Varying a nanobody against a bacterial HicB-like antitoxin

The nanobody covers a patch of a bacterial HicB-like antitoxin domain protein where a helix and its neighbouring loops present aromatic and aliphatic side chains, bordered by acidic ones.

Target sequence: MKFIYPAVFKKKTDGGYAAYFPDLEFCEASGETLDDAIDNANEAARTWITVELEEDEPILPHVSDPEDILLAEDELIRNISVNIRFYEGWDE

Starting nanobody: QLQLVESGGGLVQAGGSLRLSCTASGSTRRMGWFRQGPGKEREFVAYINGFGRRSYYADSVKGRFTISRDNAKNTLYLQMNSLKSEDTAVYYCAASIKSYSYNLVWGKGTRVTVSS

Predicted starting complex, target first:
């Protein structure tokens, strides 16, 4: 099952990137390069969604339109695609 | 109004341990901790799901910190081991009442100082 959420990436003064998801509370990532930060954001979002799906009453957040998200000068946005497969025992 | 009250902060030597608590005035879903060090932006530390069965940690604390919750007491915990000077921060409890990104409730914070 595929999920897509926008993530905002901010370039740090040390040359790396920090990331957060406007729609996924607590979901943050970082990397030494933009590519690393994107990969780490994907894993953070995958974990976040997996944890939510284990609730008795899962509530997946609304997906913001990237065009509606206000960005600072040092920020950029990417849609993060997460593919989650349901396996026996994953919801324990 | 949901309220979150942190406690357990203090002064500790590097390599030491400290346990933070956060008591919620009502039911919550996902709960977690953020921290803000001197001159730094607030950063994510850890979260735990509503049932307390699943948790996730920032890389900087993984293996050293353990998040847990006791839903009978509406209390969130953060066990901090092998503390380093860079762990010095005000630690904030946060909770989601719903899974919306803009519904986090925040505590006022508890200060942790790690001396070398």
């Amino acid at each position: 099952m595929k999920f897509i959420y926008p993530a905002v990436f901010k370039k740090k003064t040390d040359g790396g990137y920090a990331a957060y998801f406007p729609d996924l509370e607590f979901c943050e990532a970082s990397g030494e390069t933009l590519d690393d930060a994107i990969d780490n954001a994907n894993e953070a979002a995958r974990t976040w969604i997996t944890v939510e799906l284990e609730e008795d009453e899962p509530i997946l957040p609304h997906v913001s339109d990237p065009e509606d998200i206000l960005l600072a000068e040092d920020e950029l946005i990417r849609n993060i695609s997460v593919n989650i497969r349901f396996y026996e025992g994953w919801d324990e | 109004q949901l309220q979150l009250v942190e406690s357990g902060g203090g002064l500790v030597q590097a390599g030491g341990s400290l346990r933070l608590s956060c008591t919620a005035s009502g039911s919550t879903r996902r709960m977690g901790w953020f921290r803000q060090g001197p001159g730094k932006e607030r950063e994510f530390v850890a979260y735990i799901n509503g049932f307390g069965r699943r948790s996730y940690y920032a890389d900087s604390v993984k293996g050293r910190f353990t998040i847990s919750r006791d839903n009978a007491k509406n209390t969130l915990y953060l066990q901090m081991n092998s503390l380093k000077s860079e762990d010095t921060a005000v630690y904030y409890c946060a909770a989601s009442i719903k899974s919306y990104s803009y519904n986090l409730v925040w505590g006022k914070g508890t200060r942790v100082t790690v001396s070398s």

Every structure and change in binding here is computed, not measured. Numbering runs sequentially along each chain rather than following an antibody scheme. Replaced residues always belong to the binder.

1. The first step changes Tyr56, which rests on target Thr47, to Leu. In the model, this renders the binder far less sticky toward the target. No reliable pose emerges, perhaps because leucine cannot match the ring's reach and flat surface. The starting design stays.

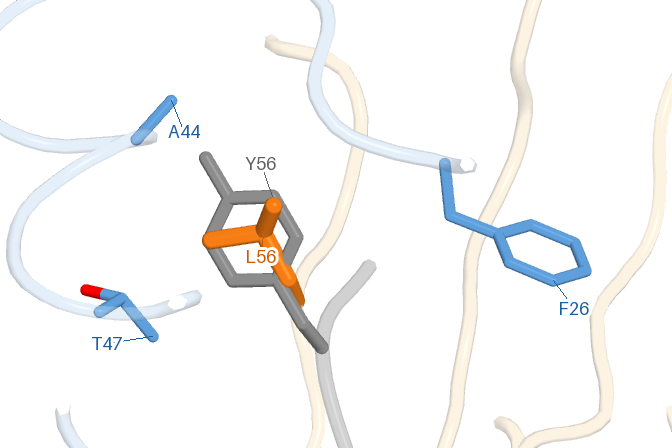
Tyr56 to Leu, with the old side chain gray, the new one orange, and target Phe26, Ala44 and Thr47 blue. Dashes in these pictures mark polar contacts in a single prediction; the description keeps to bonds found in a majority of the models.

2. Arg30 to Gly is paired with Arg53 to Ser. Arg30 lies against target Phe26 and Trp48 and forms a salt bridge with Glu52, while Arg53 has no steady partner. The mutant looks like a large predicted setback and is dropped. It has no convincing placement, plausibly because Arg30's contacts are gone.

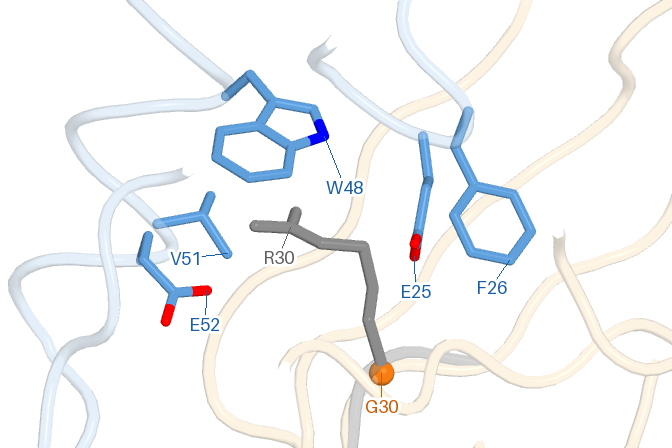
Arg30 to Gly, laid onto the earlier pose, near target Glu25, Phe26, Trp48, Val51 and Glu52.

3. Next come Ser99 to Gly and Tyr100 to Gly. Ser99 touches target Ile59 and hydrogen-bonds to its backbone; Tyr100 makes no lasting contact. The variant is predicted to keep about the same affinity and is not adopted. Both glycines graze Ile59, and new packing of binder Arg30 on target Val51 may offset the lost bond.

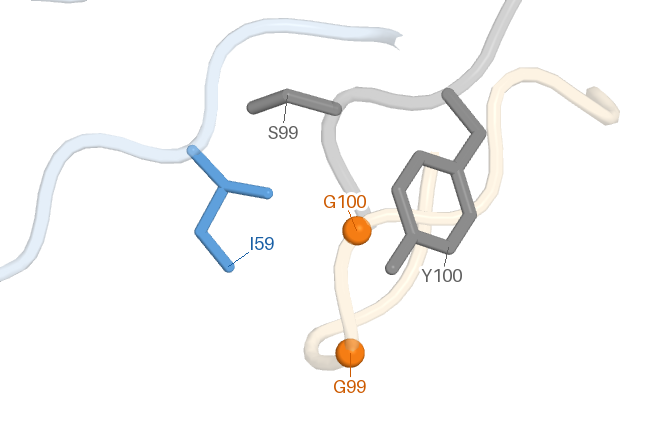
Ser99 to Gly and Tyr100 to Gly near target Ile59, with the old binder laid onto the new pose.

4. Arg30 to Trp alone replaces the partner of target Phe26, Trp48 and Glu52. In the prediction, it seems strongly unfavorable to binding, so Arg30 stays. The pose becomes uncertain. A rigid, neutral ring cannot form the salt bridge and may fit poorly.

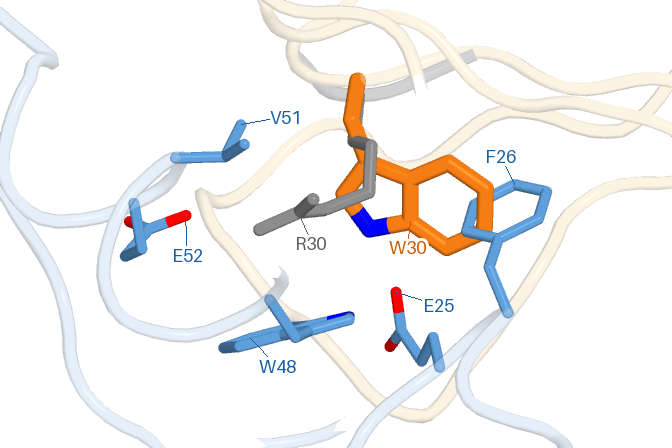
Arg30 to Trp, laid onto the earlier pose, near target Glu25, Phe26, Trp48, Val51 and Glu52.

5. Ser99 to Ile alters the contact with target Ile59, and Leu104 to Phe alters the packing on target Glu25 and Phe26. If the binder takes on both, its engagement is expected to be severely impaired, and neither is kept. No dependable pose remains; either larger side chain might crowd the interface.

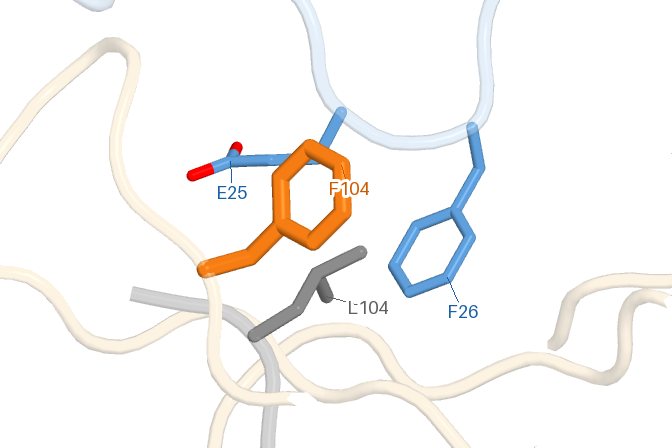
Leu104 to Phe beside target Glu25 and Phe26.

6. Arg30 to Ala accompanies Arg54 to Gly. Arg30 spans target Phe26, Trp48 and Glu52, while Arg54 leans on Val51 and pairs with Glu54. These replacements render the modelled binder far less sticky and are discarded. It finds no clear pose, possibly because two salt bridges disappear together.

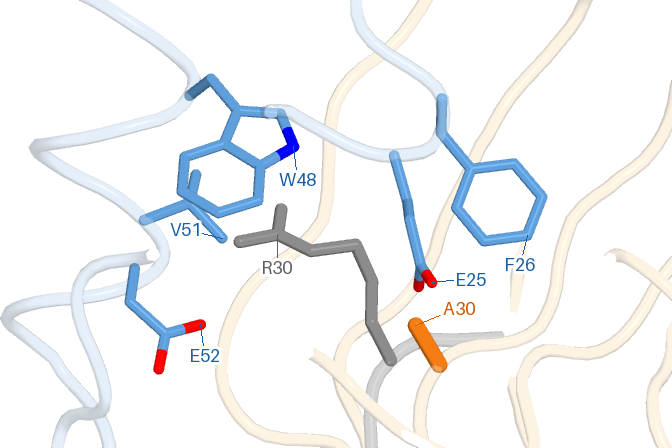
Arg30 to Ala among target Glu25, Phe26, Trp48, Val51 and Glu52.

7. Arg29 to Tyr changes a residue that pairs with target Glu52 and touches Ile59. By prediction, the mutant looks like a long step backward, and Arg29 stays. Its placement is unresolved, suggesting that a flexible, positive side chain suits this acidic edge better than a ring.

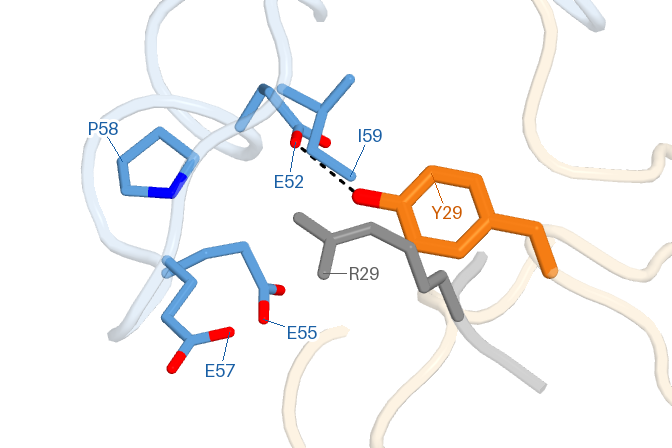
Arg29 to Tyr near target Glu52, Glu55, Glu57, Pro58 and Ile59.

8. This step combines Arg30 to Met, at target Phe26, Trp48 and Glu52, with Tyr100 to Arg, at a position without steady contacts. The variant is predicted to lose affinity and is set aside. No trustworthy pose results. Methionine offers a long nonpolar chain, so the missing charge at position 30 may matter, though Arg100 could also contribute.

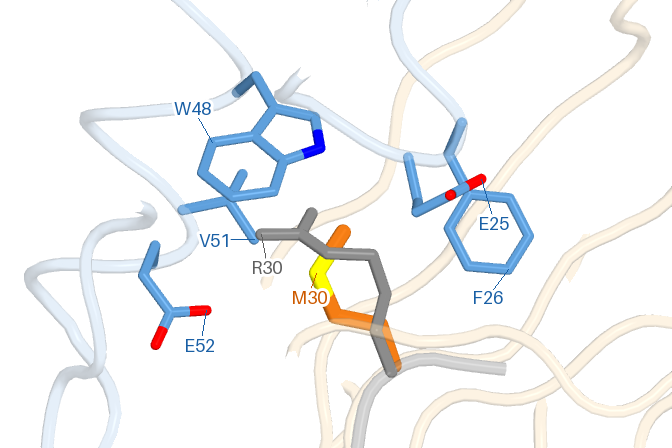
Arg30 to Met among target Glu25, Phe26, Trp48, Val51 and Glu52.

9. Arg54 to Gly now joins Tyr100 to Gly. Arg54 contacts target Val51 and Glu54, whereas Tyr100 has no regular partner. The pair seems strongly favorable to computed binding and gives the best design so far. Gly54 only brushes the helix, but the Gly100 backbone hydrogen-bonds to target Glu25, and binder Asn49 bonds to the backbone of target Val51. Less bulk may let the loops settle closer, although neither replacement is tested alone.

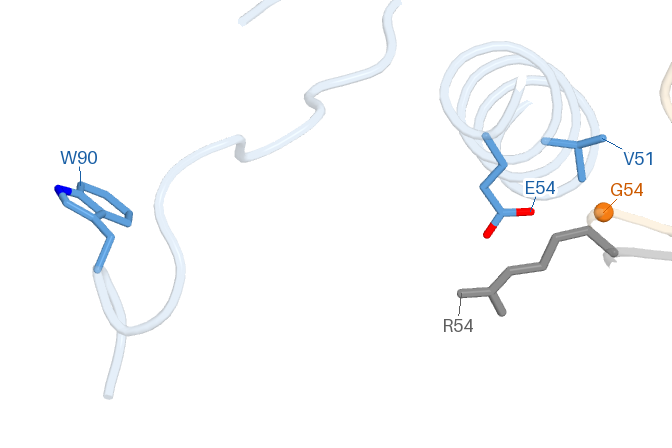
Arg54 to Gly near target Val51, Glu54 and Trp90.

10. Asn49 to Trp comes with Ser101 to Ala. Asn49 bonds to target Val51 and touches Glu55; Ser101 skims Glu25. With both, predicted engagement is greatly impaired, so neither carries forward. Trp49 covers target Val51, Glu52 and Glu55, but binder Gly50 and Phe51 lose their backbone bonds to Glu55. Despite new salt bridges elsewhere, the bulky ring may displace this loop.

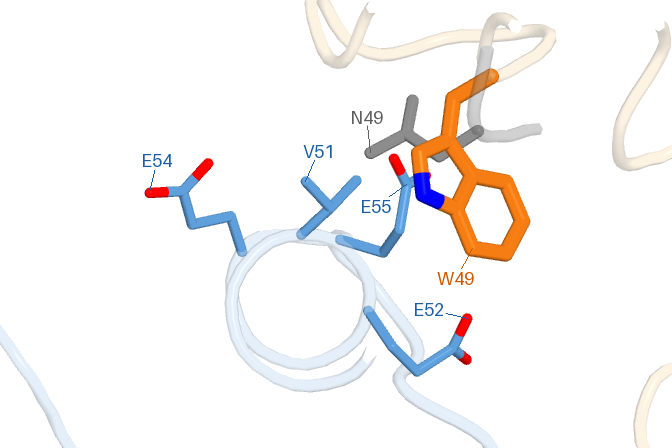
Asn49 to Trp beside target Val51, Glu52, Glu54 and Glu55.

11. Asn49 to Ser shortens the same neighbour of target Val51 and Glu55. This renders the modelled binder stickier, making it the best design so far. Ser49 hydrogen-bonds to Glu55, as does the backbone of binder Arg53, and binder Phe51 reaches target Glu57. The small hydroxyl group probably lets the loop close around Glu55.

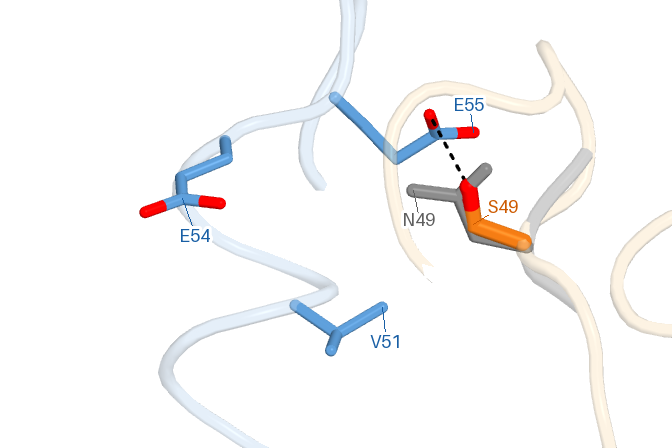
Asn49 to Ser beside target Val51, Glu54 and Glu55.

12. Tyr47 to Phe is tried with Ser99 to Lys. Tyr47 sits against target Phe26, Trp48 and Val51, and Ser99 now touches Pro61. The mutant looks like a major setback in the prediction and is dropped. Phe47 keeps the same partners, Lys99 shifts to target Ile59, and binder Phe51 and Arg53 lose their newly gained contacts. Either replacement could be responsible.

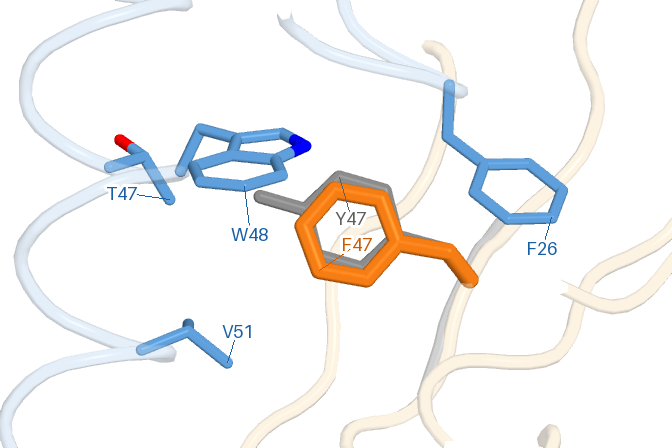
Tyr47 to Phe against target Phe26, Thr47, Trp48 and Val51.

13. Arg29 to Lys accompanies Tyr102 to Leu. Arg29 meets target Glu52 and Ile59, while Tyr102 bonds to Tyr20 and rests on it and Pro22. The variant is expected to roughly match the affinity of the best design so far, which stays. Lys29 merely grazes Ile59, and Leu102 grazes Pro22. These thinner contacts do not explain the unchanged result.

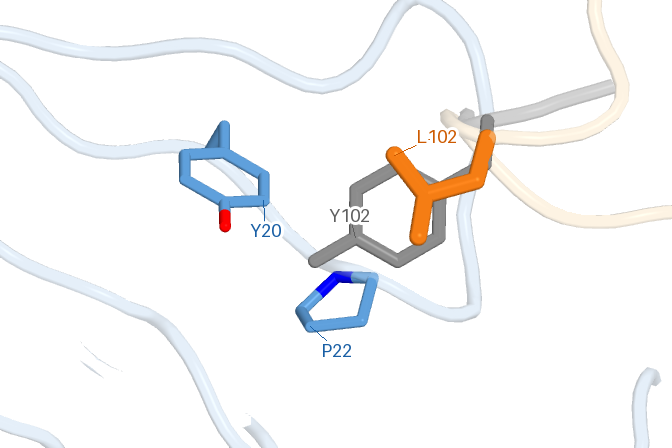
Tyr102 to Leu beside target Tyr20 and Pro22.

14. Gly50 to Arg and Phe51 to Ser change two residues whose backbones bond to target Glu55; Phe51 also lies along Glu55, Asp56 and Glu57. Together they seem favorable to predicted binding and give the best design so far. Arg50 bonds to the Glu57 backbone, and Ser51 adds a side-chain bond to Glu55. Binder Arg53 shifts to the backbone of target Glu54, while binder Arg29 loses its salt bridge. Polar groups plausibly suit this acidic loop better than a phenyl ring.

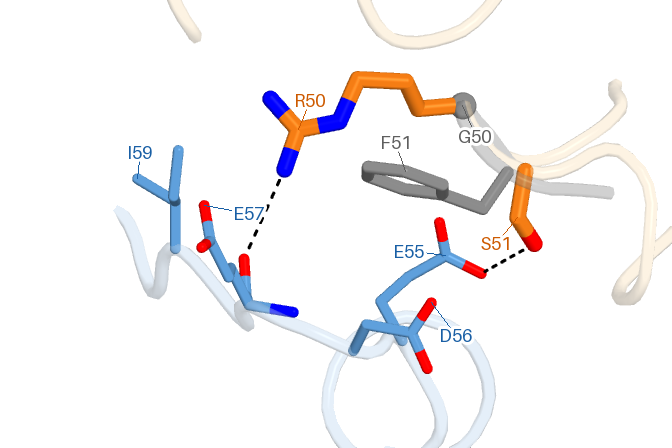
Gly50 to Arg and Phe51 to Ser near target Glu55, Asp56, Glu57 and Ile59.

15. Arg30 to Val is paired with Met31 to Leu. Arg30 still engages target Phe26, Trp48 and Glu52, while Met31 hardly reaches Phe26. If the binder takes on both, its engagement is predicted to be impaired, so both are left out. Val30 retains only Phe26, and Leu31 remains marginal. Binder Arg50 picks up target Glu52, perhaps cushioning the loss.

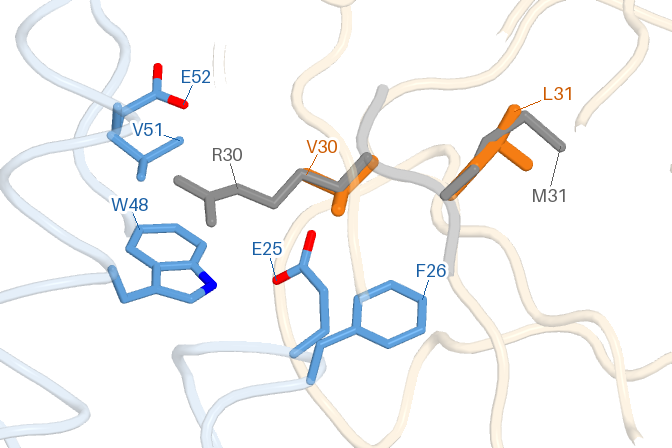
Arg30 to Val and Met31 to Leu near target Glu25, Phe26, Trp48, Val51 and Glu52.

16. Ser96 to Arg replaces a hydrogen-bond partner of target Glu25. It renders the binder less sticky in the model, and Ser96 stays. Arg96 makes only glancing contacts, while binder Ser99, Gly100 and Ser101 lose links to target Pro61, Glu25 and Phe21, respectively. Arginine's length probably disturbs the loop despite its complementary charge.

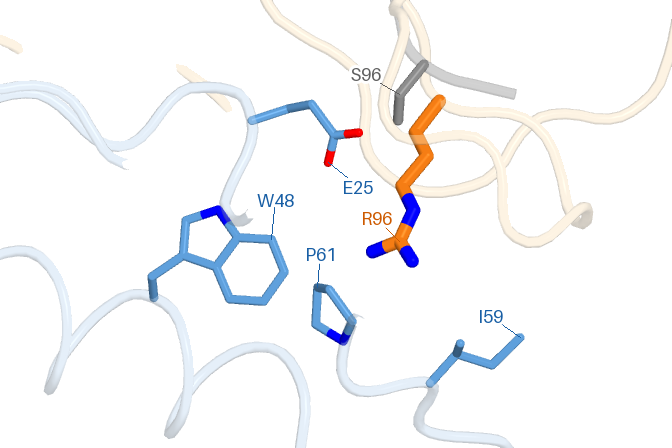
Ser96 to Arg near target Glu25, Trp48, Ile59 and Pro61.

17. Arg30 to Thr and Tyr47 to Val shorten two residues that both lie against target Phe26 and Trp48. The computed mutant looks like a large step backward and is discarded. Both still touch Phe26, and Thr30 bonds to target Glu25, but neither reaches Trp48. New salt bridges from binder Arg50 apparently cannot make up for the lost packing.

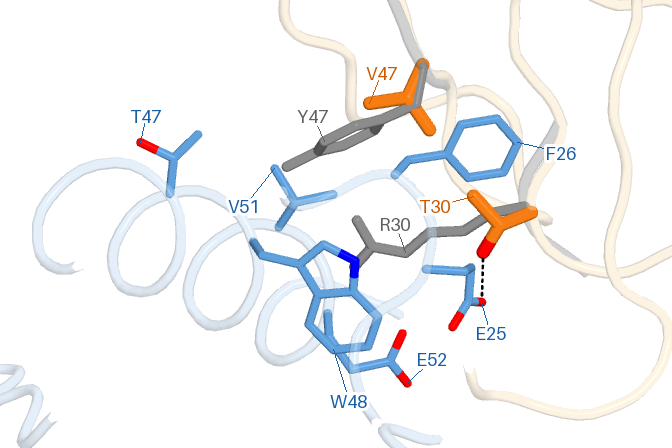
Arg30 to Thr and Tyr47 to Val near target Glu25, Phe26, Thr47, Trp48, Val51 and Glu52.

18. Ser99 to Gln comes with Ser101 to His. Ser99 touches target Pro61, and Ser101 bonds to the backbones of Phe21, Pro22 and Leu24. The variant is predicted to keep similar affinity and is not adopted. Gln99 adds contacts with target Glu25 and Ile59; His101 keeps only the Pro22 bond but leans on Tyr20. Gains and losses may cancel.

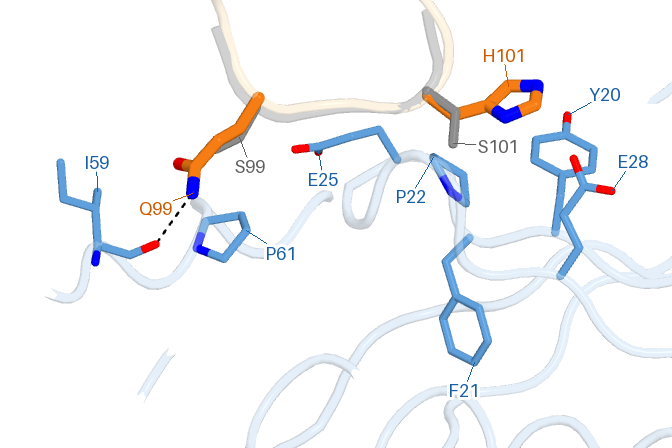
Ser99 to Gln and Ser101 to His near target Tyr20, Phe21, Pro22, Glu25, Glu28, Ile59 and Pro61.

19. Arg29 to Phe changes a residue that now rests only on target Ile59. It seems unfavorable to modelled binding and is not kept. Phe29 still touches Ile59, but binder Ser99 moves from target Pro61 to Ile59, and binder Phe44 and Ser101 each lose a contact. A rigid ring may shift how the nanobody sits.

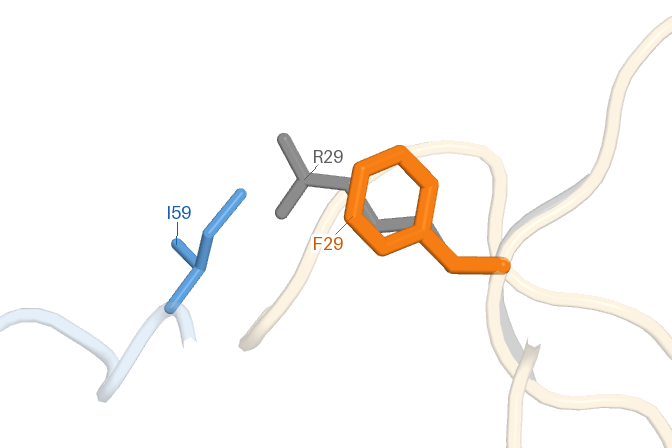
Arg29 to Phe beside target Ile59.

The best design overall comes from step 14 and carries Asn49 to Ser, Gly50 to Arg, Phe51 to Ser, Arg54 to Gly and Tyr100 to Gly. It is predicted to bind far better than the start, with a confidently modelled interface.

Final sequence: QLQLVESGGGLVQAGGSLRLSCTASGSTRRMGWFRQGPGKEREFVAYISRSGRGSYYADSVKGRFTISRDNAKNTLYLQMNSLKSEDTAVYYCAASIKSGSYNLVWGKGTRVTVSS

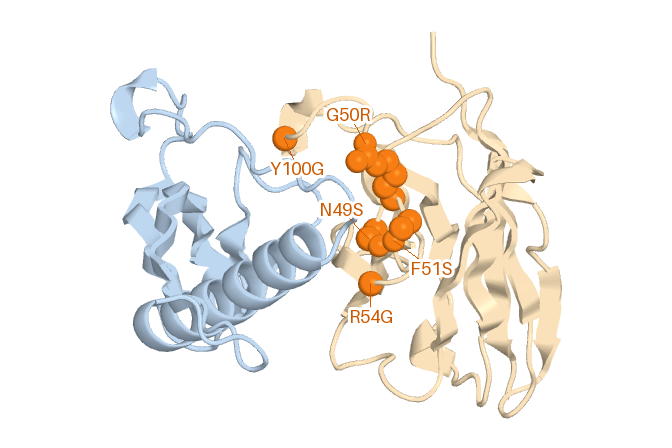
The final complex, with the target pale blue, the binder pale orange and side chains that differ from the start as orange spheres.

The predictions favor a binder that covers target Phe26 and Trp48 with Arg30 and Tyr47, supported by binder Phe34 and Leu104, and keeps the Tyr56 ring on target Thr47. Arg30 supplies both packing and a charge for target Glu52, and every variant lacking it fares worse.

Around that core, they favor small hydrogen-bonding residues: binder Ser49 and Ser51 at target Glu55, with binder Arg50 reaching the nearby backbone, and binder Ser96 and Gly100 at target Glu25. The glycines at binder positions 54 and 100 are favored as a pair. They argue against rings at binder position 29 and arginine at 96 and, less certainly, against bulk at 49.